# Reviewing a nanobody interface on a DUF4224 protein

The site on this DUF4224 domain-containing protein from Alcaligenaceae mixes two kinds of chemistry. Leucine, alanine, proline and phenylalanine offer nonpolar surface, while glutamates and arginines lie close by. A nanobody has to cover the former without stranding a charge or crowding a like one. Nothing here is measured: all structures and binding effects are computational predictions.

Target sequence: MPETSILLKRPELEELTGTKQPLRMAAWLERRHWVYEPPERRGEIPKVSRQHFEDRMSGKSTTPRRSGPRVDFFLTS

Starting nanobody: EVQLVESGGGLVQTGDSLRLSCAASGSNLRYAIMAWFRQAPGKQRELVARVDVLGIADYADFAKVRFTISRDTAKQTVYLQMSSLRPEDTAVYYCAVRRGSRVYWGQGTQVTVSS

This is the structural model for those sequences.
Amino acid sequence: MPETSILLKRPELEELTGTKQPLRMAAWLERRHWVYEPPERRGEIPKVSRQHFEDRMSGKSTTPRRSGPRVDFFLTS
Amino acid sequence: EVQLVESGGGLVQTGDSLRLSCAASGSNLRYAIMAWFRQAPGKQRELVARVDVLGIADYADFAKVRFTISRDTAKQTVYLQMSSLRPEDTAVYYCAVRRGSRVYWGQGTQVTVSS
Repeated sequence: MPETSILLKRPELEELTGTKQPLRMAAWLERRHWVYEPPERRGEIPKVSRQHFEDRMSGKSTTPRRSGPRVDFFLTS
Repeated sequence: EVQLVESGGGLVQTGDSLRLSCAASGSNLRYAIMAWFRQAPGKQRELVARVDVLGIADYADFAKVRFTISRDTAKQTVYLQMSSLRPEDTAVYYCAVRRGSRVYWGQGTQVTVSS
């Protein structure tokens, strides 16, 4: 069986976000309310779990999307 | 961890301008969203403005014309420039930062606008 990464790899994140720049990847993820961890060091990419990616791409709701920029989503962890 | 300290609040008159500052210390905020919220007595805390990692700002309707948010990533500071202040802008203004799933708040700074 192929080894399965728990995080999206760089080429996958590049394809998802349409950019190779980590800062722009983070902005893309943020605007669309993805769950991710920001990079810790320069040159690193945002961390997105493979499970979260699969859930979002299959249409499953894993986080409230309508709590966007008003108050709730921005104010919660 | 992130610590936030607001400053620049005070008592001003209708029509005045005021610039709020929020100094952040702790973790690198390159990948953080920074925002200002406000809370008037007896009301819920509401978003005033936020600025993303690319410097793109979003504003509440009441703030779109009169307020400007900006950030200085090198100084880890976010600003709120408020113009044409009105008594209804009287509130405690809070700096907020979101980094990933974590949200941090400052202590707030009082802005009071007299007629």

Numbering runs sequentially along each chain, without an antibody scheme. Each variant is built on and compared with the template, the best design so far, and its edits carry forward only if it becomes the new template.

## CDR1 and the target's prolines

The first edit, Y31R, replaces a CDR1 tyrosine that rests against the target's Pro22, Leu23, Ala26, Pro38 and Pro39. In silico, it should lower affinity sharply. No reliable binding arrangement emerges. A flat ring suits proline and aliphatic surfaces, and a flexible, charged arginine probably covers them poorly.

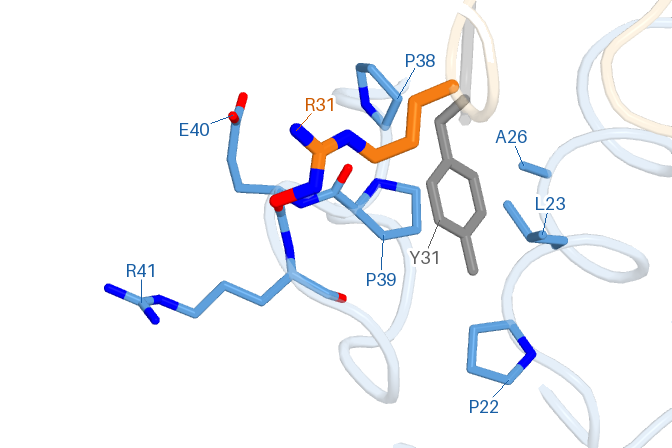
Y31R is shown near target Pro22, Leu23, Ala26, Pro38 and Pro39, with the old side chain gray, the new one orange and target residues blue. Each close-up shows one of several predicted models, with close polar atoms joined by dashes; the discussion ignores those that don't recur across predictions.

Y31K replaces the same ring, while R98E changes a CDR3 arginine that forms a salt bridge with target Glu30 and lies against target Phe74. As far as predicted binding goes, the pair is severely detrimental. The model cannot place the nanobody with confidence. Losing the ring and setting acid against acid are both plausible causes.

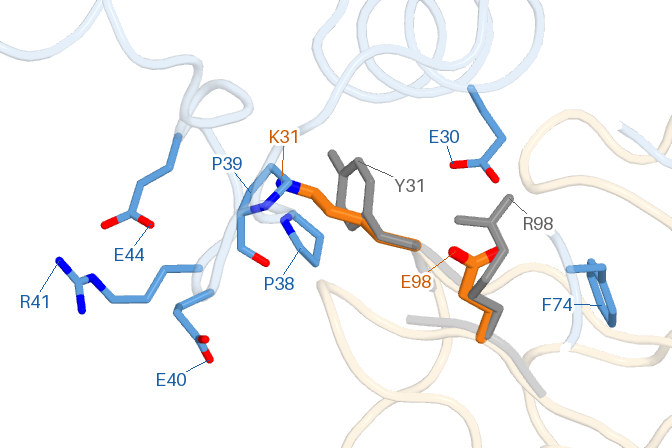
Y31K and R98E are overlaid on the earlier design's pose, near target Glu30, Pro38, Pro39 and Phe74.

## CDR3 and the charged contacts of CDR2

V97I and R99H both lie in CDR3. Binder Val97 has no steady contact, while binder Arg99 touches target Pro38 and pairs with target Glu40. Computed against the template, the outcome is positive for binding, and this variant becomes the template. Ile97 still makes no lasting contact, and His99 keeps Pro38 but gives up the salt bridge. The nanobody shifts, bringing target Arg31 into a salt bridge with binder Asp58, though also near the like-charged binder Arg50. The new seating may explain the gain, which cannot be assigned to either edit.

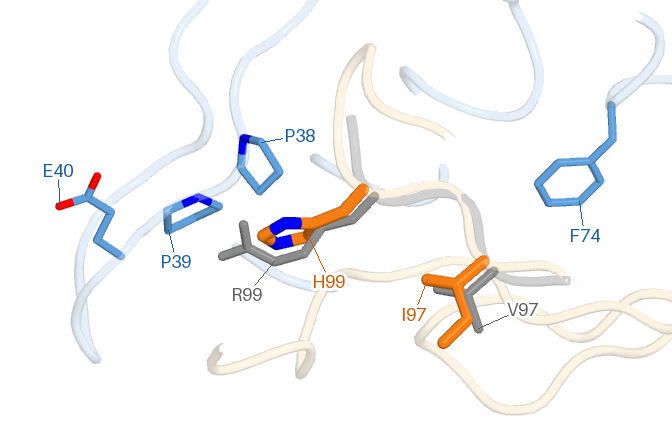
R99H and V97I are shown with target Pro38, Pro39, Glu40 and Phe74.

D58S removes the CDR2 acid now paired with target Arg31, and A96P changes a CDR3 alanine with no steady contact. The predicted takeaway is that binding deteriorates. Binder Pro96 reaches target Phe74, but Ser58 finds no partner and binder Arg98 leaves target Phe73. These losses may outweigh the new packing.

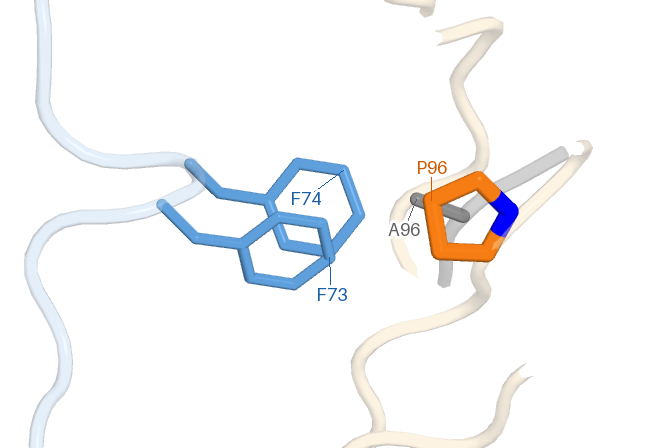
A96P is shown beside target Phe73 and Phe74.

R98K edits the CDR3 arginine that bridges to target Glu30 and leans on target Phe73 and Phe74. Modeled alone, it appears to enhance binding, and it enters the template. Lysine retains those contacts and also packs against Glu30, while binder Val103 gains contact with Phe73. The slimmer cation probably fits more snugly between the acid and the rings.

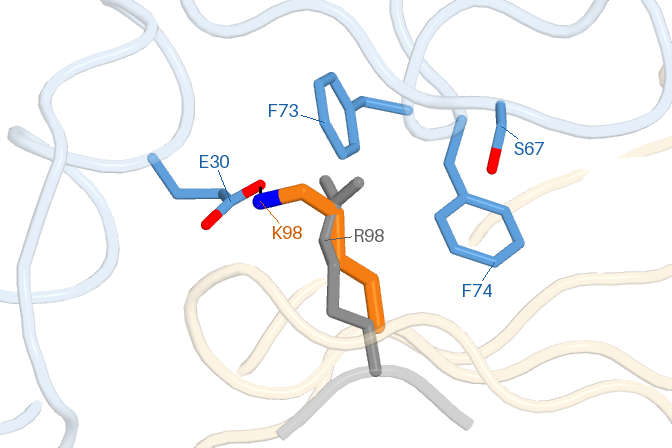
R98K is shown with target Glu30, Phe73 and Phe74.

D52E lengthens a CDR2 acid that only grazes target Ala27. On a quick pass, the prediction is that it hurts binding. Binder Glu52 forms a salt bridge with target Arg31, but binder Asp58 loses its own. The edit seems to trade one ion pair for another, and the contacts do not show why the trade is unfavorable.

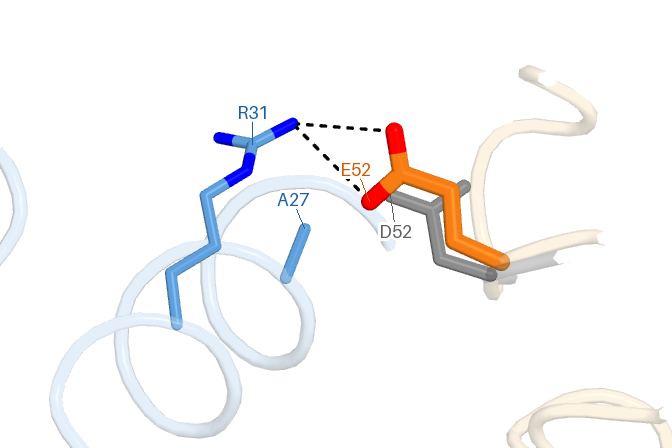
D52E is shown beside target Ala27 and Arg31.

## The patch around target Leu23 and Pro39

Y31T puts a small polar residue in place of the CDR1 ring spanning target Pro22, Leu23, Ala26, Pro38 and Pro39. In silico, affinity should fall. Threonine touches only Pro39, hydrogen-bonding to its backbone, and binder Val103 loses target Phe73. The hydrogen bond apparently cannot repay the lost coverage.

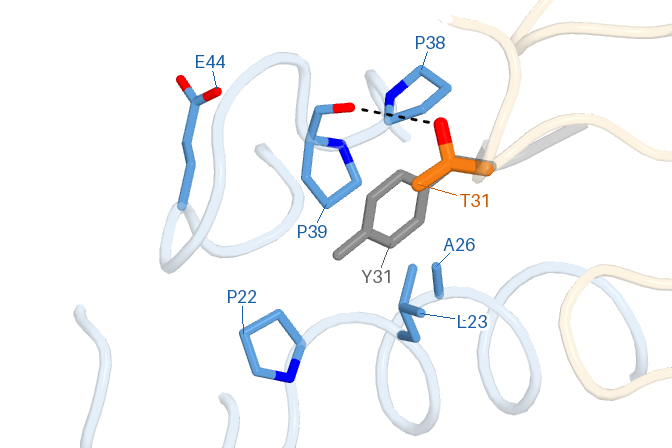
Y31T is shown with target Pro22, Leu23, Ala26, Pro38 and Pro39.

Y31E swaps that ring for an acid, and S101A trims a CDR3 serine that brushes target Val35 and Tyr36. For modeled binding, the combination is detrimental. Binder Glu31 reaches only target Leu23 and Pro39, and Ala101 skims target Tyr36. Binder Val53 loses Leu23, although new contacts appear with target Arg41, Asp72 and Phe73. Thinner coverage of the nonpolar patch is again a likely cause.

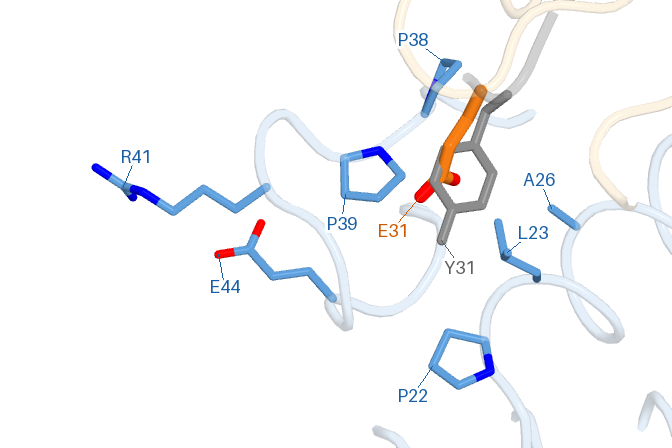
Y31E is shown with target Pro22, Leu23, Pro38, Pro39 and Arg41.

## The target's helical face and phenylalanine loop

D58E extends the CDR2 partner of target Arg31, and I97T changes a CDR3 residue that by now grazes target Phe74. The computed outcome is negative for binding. Binder Glu58 loses the salt bridge and merely brushes target Leu75, while Thr97 skims target Phe73. Keeping the charge does not preserve the ion pair, perhaps because its geometry requires the shorter acid.

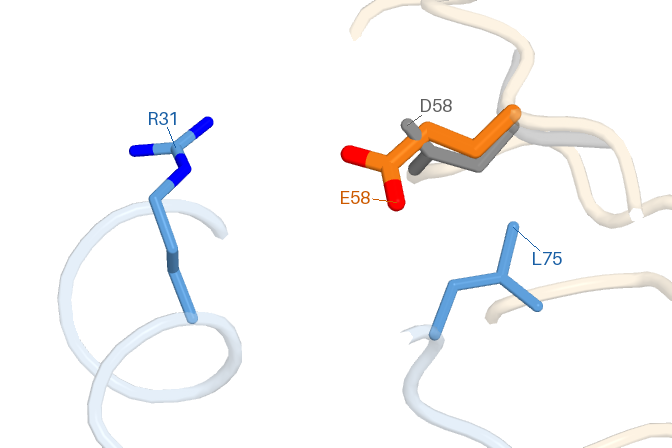
D58E is shown with target Arg31 and Leu75.

L54F enlarges a CDR2 leucine lying on target Leu23, Arg24 and Ala27, while R102K alters the CDR3 partner of target Glu37. Here the predicted takeaway is that binding deteriorates badly. No dependable pose is found. A rigid ring may fit the helix poorly, though the lysine's share is unknown.

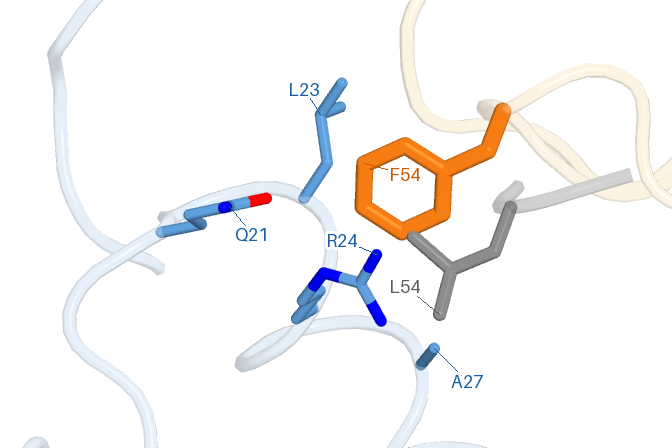
L54F is shown with target Gln21, Leu23, Arg24 and Ala27.

R30I and I33V both affect CDR1, where Arg30 contacts target Leu23 and Ile33 contacts target Glu30 and Phe74. As modeled, they appear to leave binding essentially unaffected, so the template stays. Binder Ile30 barely reaches Leu23, and Val33 keeps Glu30 while exchanging Phe74 for Phe73. Binder Phe37 gains target Asp72, and binder Asp58 loses its salt bridge, which suggests that this ion pair is not indispensable.

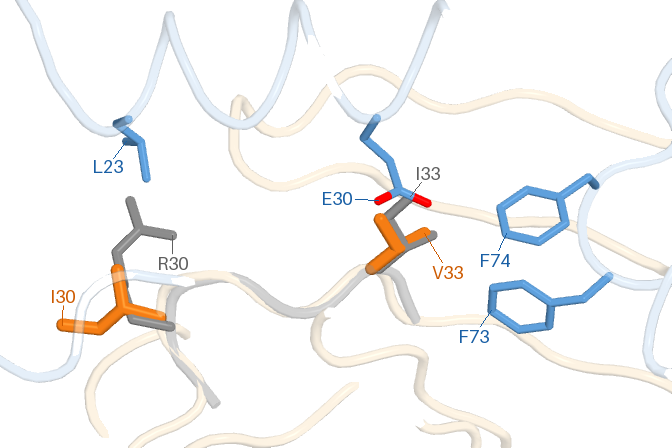
I33V and R30I are shown with target Leu23, Glu30, Phe73 and Phe74.

## CDR3 along target Pro38 and Glu30

H99I replaces the CDR3 histidine resting on target Pro38, and G100V adds a side chain where glycine skims target Tyr36 and Pro38. At a glance, the pair seems to hurt predicted binding severely. The complex has no credible pose. Adjacent beta-branched residues may prevent a bend that the loop needs.

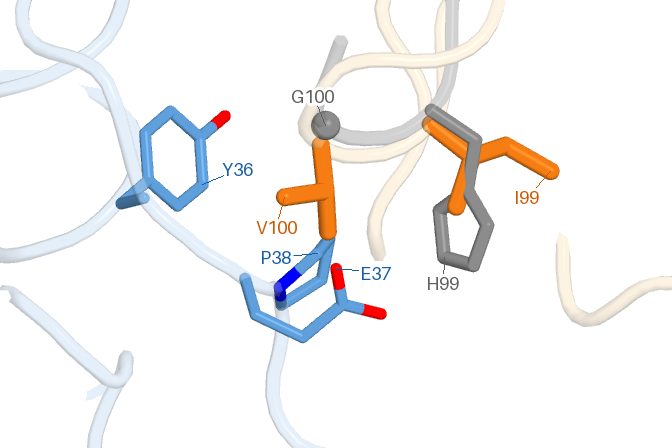
G100V and H99I are overlaid on the earlier design's pose, beside target Tyr36, Glu37 and Pro38.

A35T changes a CDR1 alanine with no steady contact in this template. With it, K98Q neutralizes the CDR3 lysine that pairs with target Glu30 and touches target Phe73 and Phe74. In silico, affinity should drop steeply. No placement is trustworthy. Loss of the cation would also fit the R98E result, but neither variant isolates it.

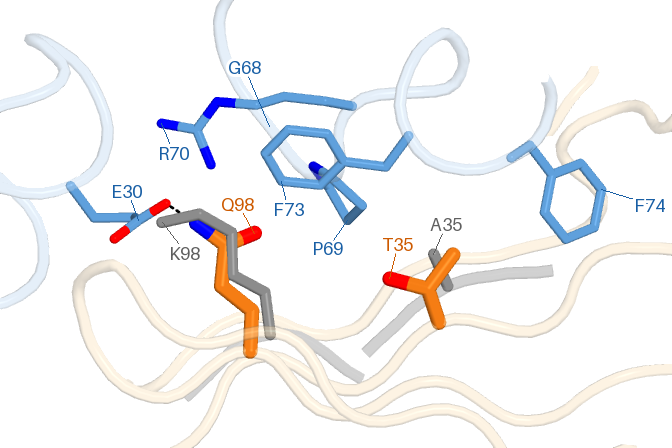
K98Q and A35T are shown with target Glu30, Phe73 and Phe74.

## CDR2, CDR1 and the helix at target Leu23

V53N makes polar a CDR2 valine that sits on target Leu23 and Ala27, and I97V restores the original CDR3 residue where isoleucine grazes target Phe74. For predicted binding, the pair is beneficial, and it becomes the template. Binder Asn53 hydrogen-bonds to the backbone of Leu23, while Val97 makes no steady contact. The amide plausibly anchors CDR2 to the helix, although the reversion may contribute.

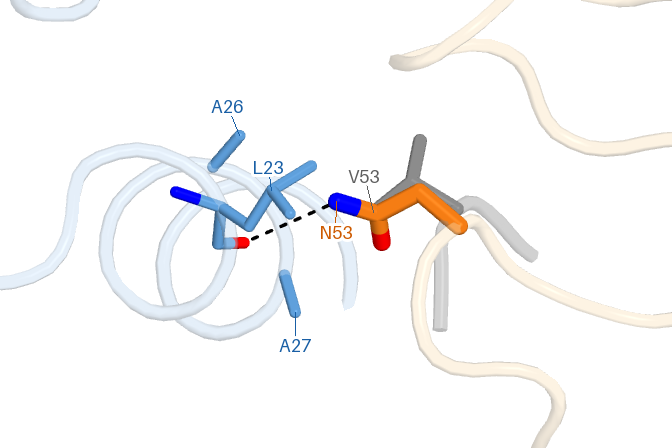
V53N is shown with target Leu23, Ala26 and Ala27.

L54P changes the CDR2 leucine on target Leu23, Arg24 and Ala27, and S101T enlarges the CDR3 serine brushing target Val35 and Tyr36. The computed outcome is strongly negative for binding. Binder Pro54 loses Arg24, and Thr101 only skims Val35. Binder Asn53 now touches Leu23 without its hydrogen bond, and binder Ile56 meets target Arg31. Proline may distort the loop, so shape seems to matter here, as with L54F.

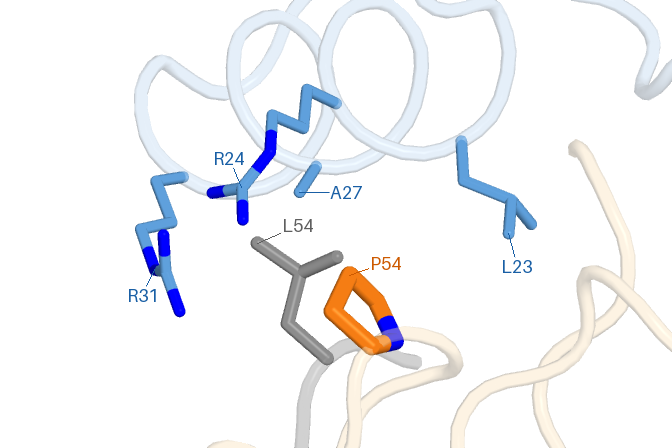
L54P is shown with target Leu23, Arg24, Ala27 and Arg31.

I33V shortens the CDR1 residue against target Glu30, and R102T removes the CDR3 arginine paired with target Glu37. The predicted takeaway is that binding holds about steady, and the template stays. Binder Val33 keeps Glu30, while Thr102 has no lasting contact. Binder Ser101 now hydrogen-bonds to Glu37, perhaps compensating for the salt bridge.

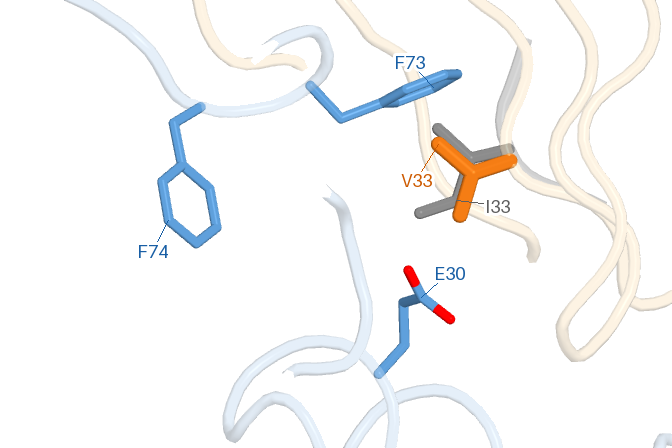
I33V is shown with target Glu30, Phe73 and Phe74.

Y31N places a small amide where the CDR1 tyrosine covers target Pro22, Leu23, Ala26, Pro38 and Pro39. The modeled edit appears to impair binding severely, leaving no convincing pose. The missing ring is the likely common cause across substitutions here, though the contacts do not explain why threonine and glutamate fare less badly.

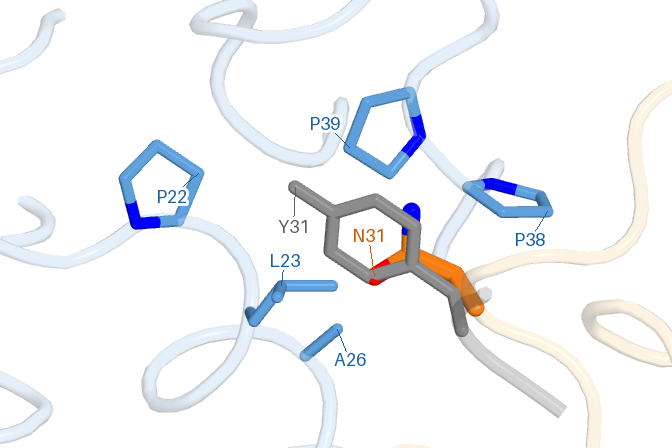
Y31N is shown with target Pro22, Leu23, Ala26, Pro38 and Pro39.

## The whole interface

The best design carries V53N, R98K and R99H. Its predicted binding is far better than that of the starting nanobody, and the modeled interface is moderately confident.

Final nanobody: EVQLVESGGGLVQTGDSLRLSCAASGSNLRYAIMAWFRQAPGKQRELVARVDNLGIADYADFAKVRFTISRDTAKQTVYLQMSSLRPEDTAVYYCAVKHGSRVYWGQGTQVTVSS

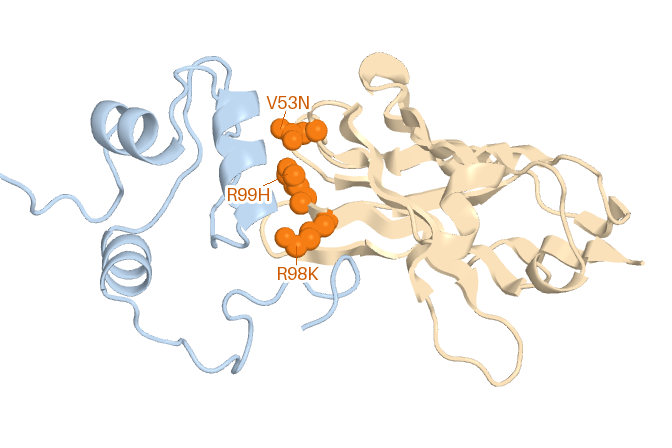
The final complex has the target in pale blue, the binder in pale orange and side chains that differ from the start as orange spheres.

The predictions favor a broad ring at binder position 31, covering the target's Leu23 and neighboring prolines. Tyrosine outperforms every charged or small polar replacement tried, and other aromatics are untested. They also favor a cation at binder position 98, preferably lysine, to pair with target Glu30 beside Phe74. Binder Phe37 and Ala96 add packing on the target's phenylalanine loop.

On evidence from paired edits, the models prefer binder Asn53 for the backbone of target Leu23, Leu54 for the adjoining helix, and His99 followed by Gly100 near target Pro38. Binder positions 30, 33 and 102 appear more tolerant.

The computed results argue against phenylalanine or proline at binder position 54, branched residues at both 99 and 100, and removing the positive charge at 98. They also discourage lengthening binder Asp52 or Asp58, even though the Asp58 salt bridge is absent from the final interface. On this target, the predictions tend to reward close fit over an additional or longer charged side chain.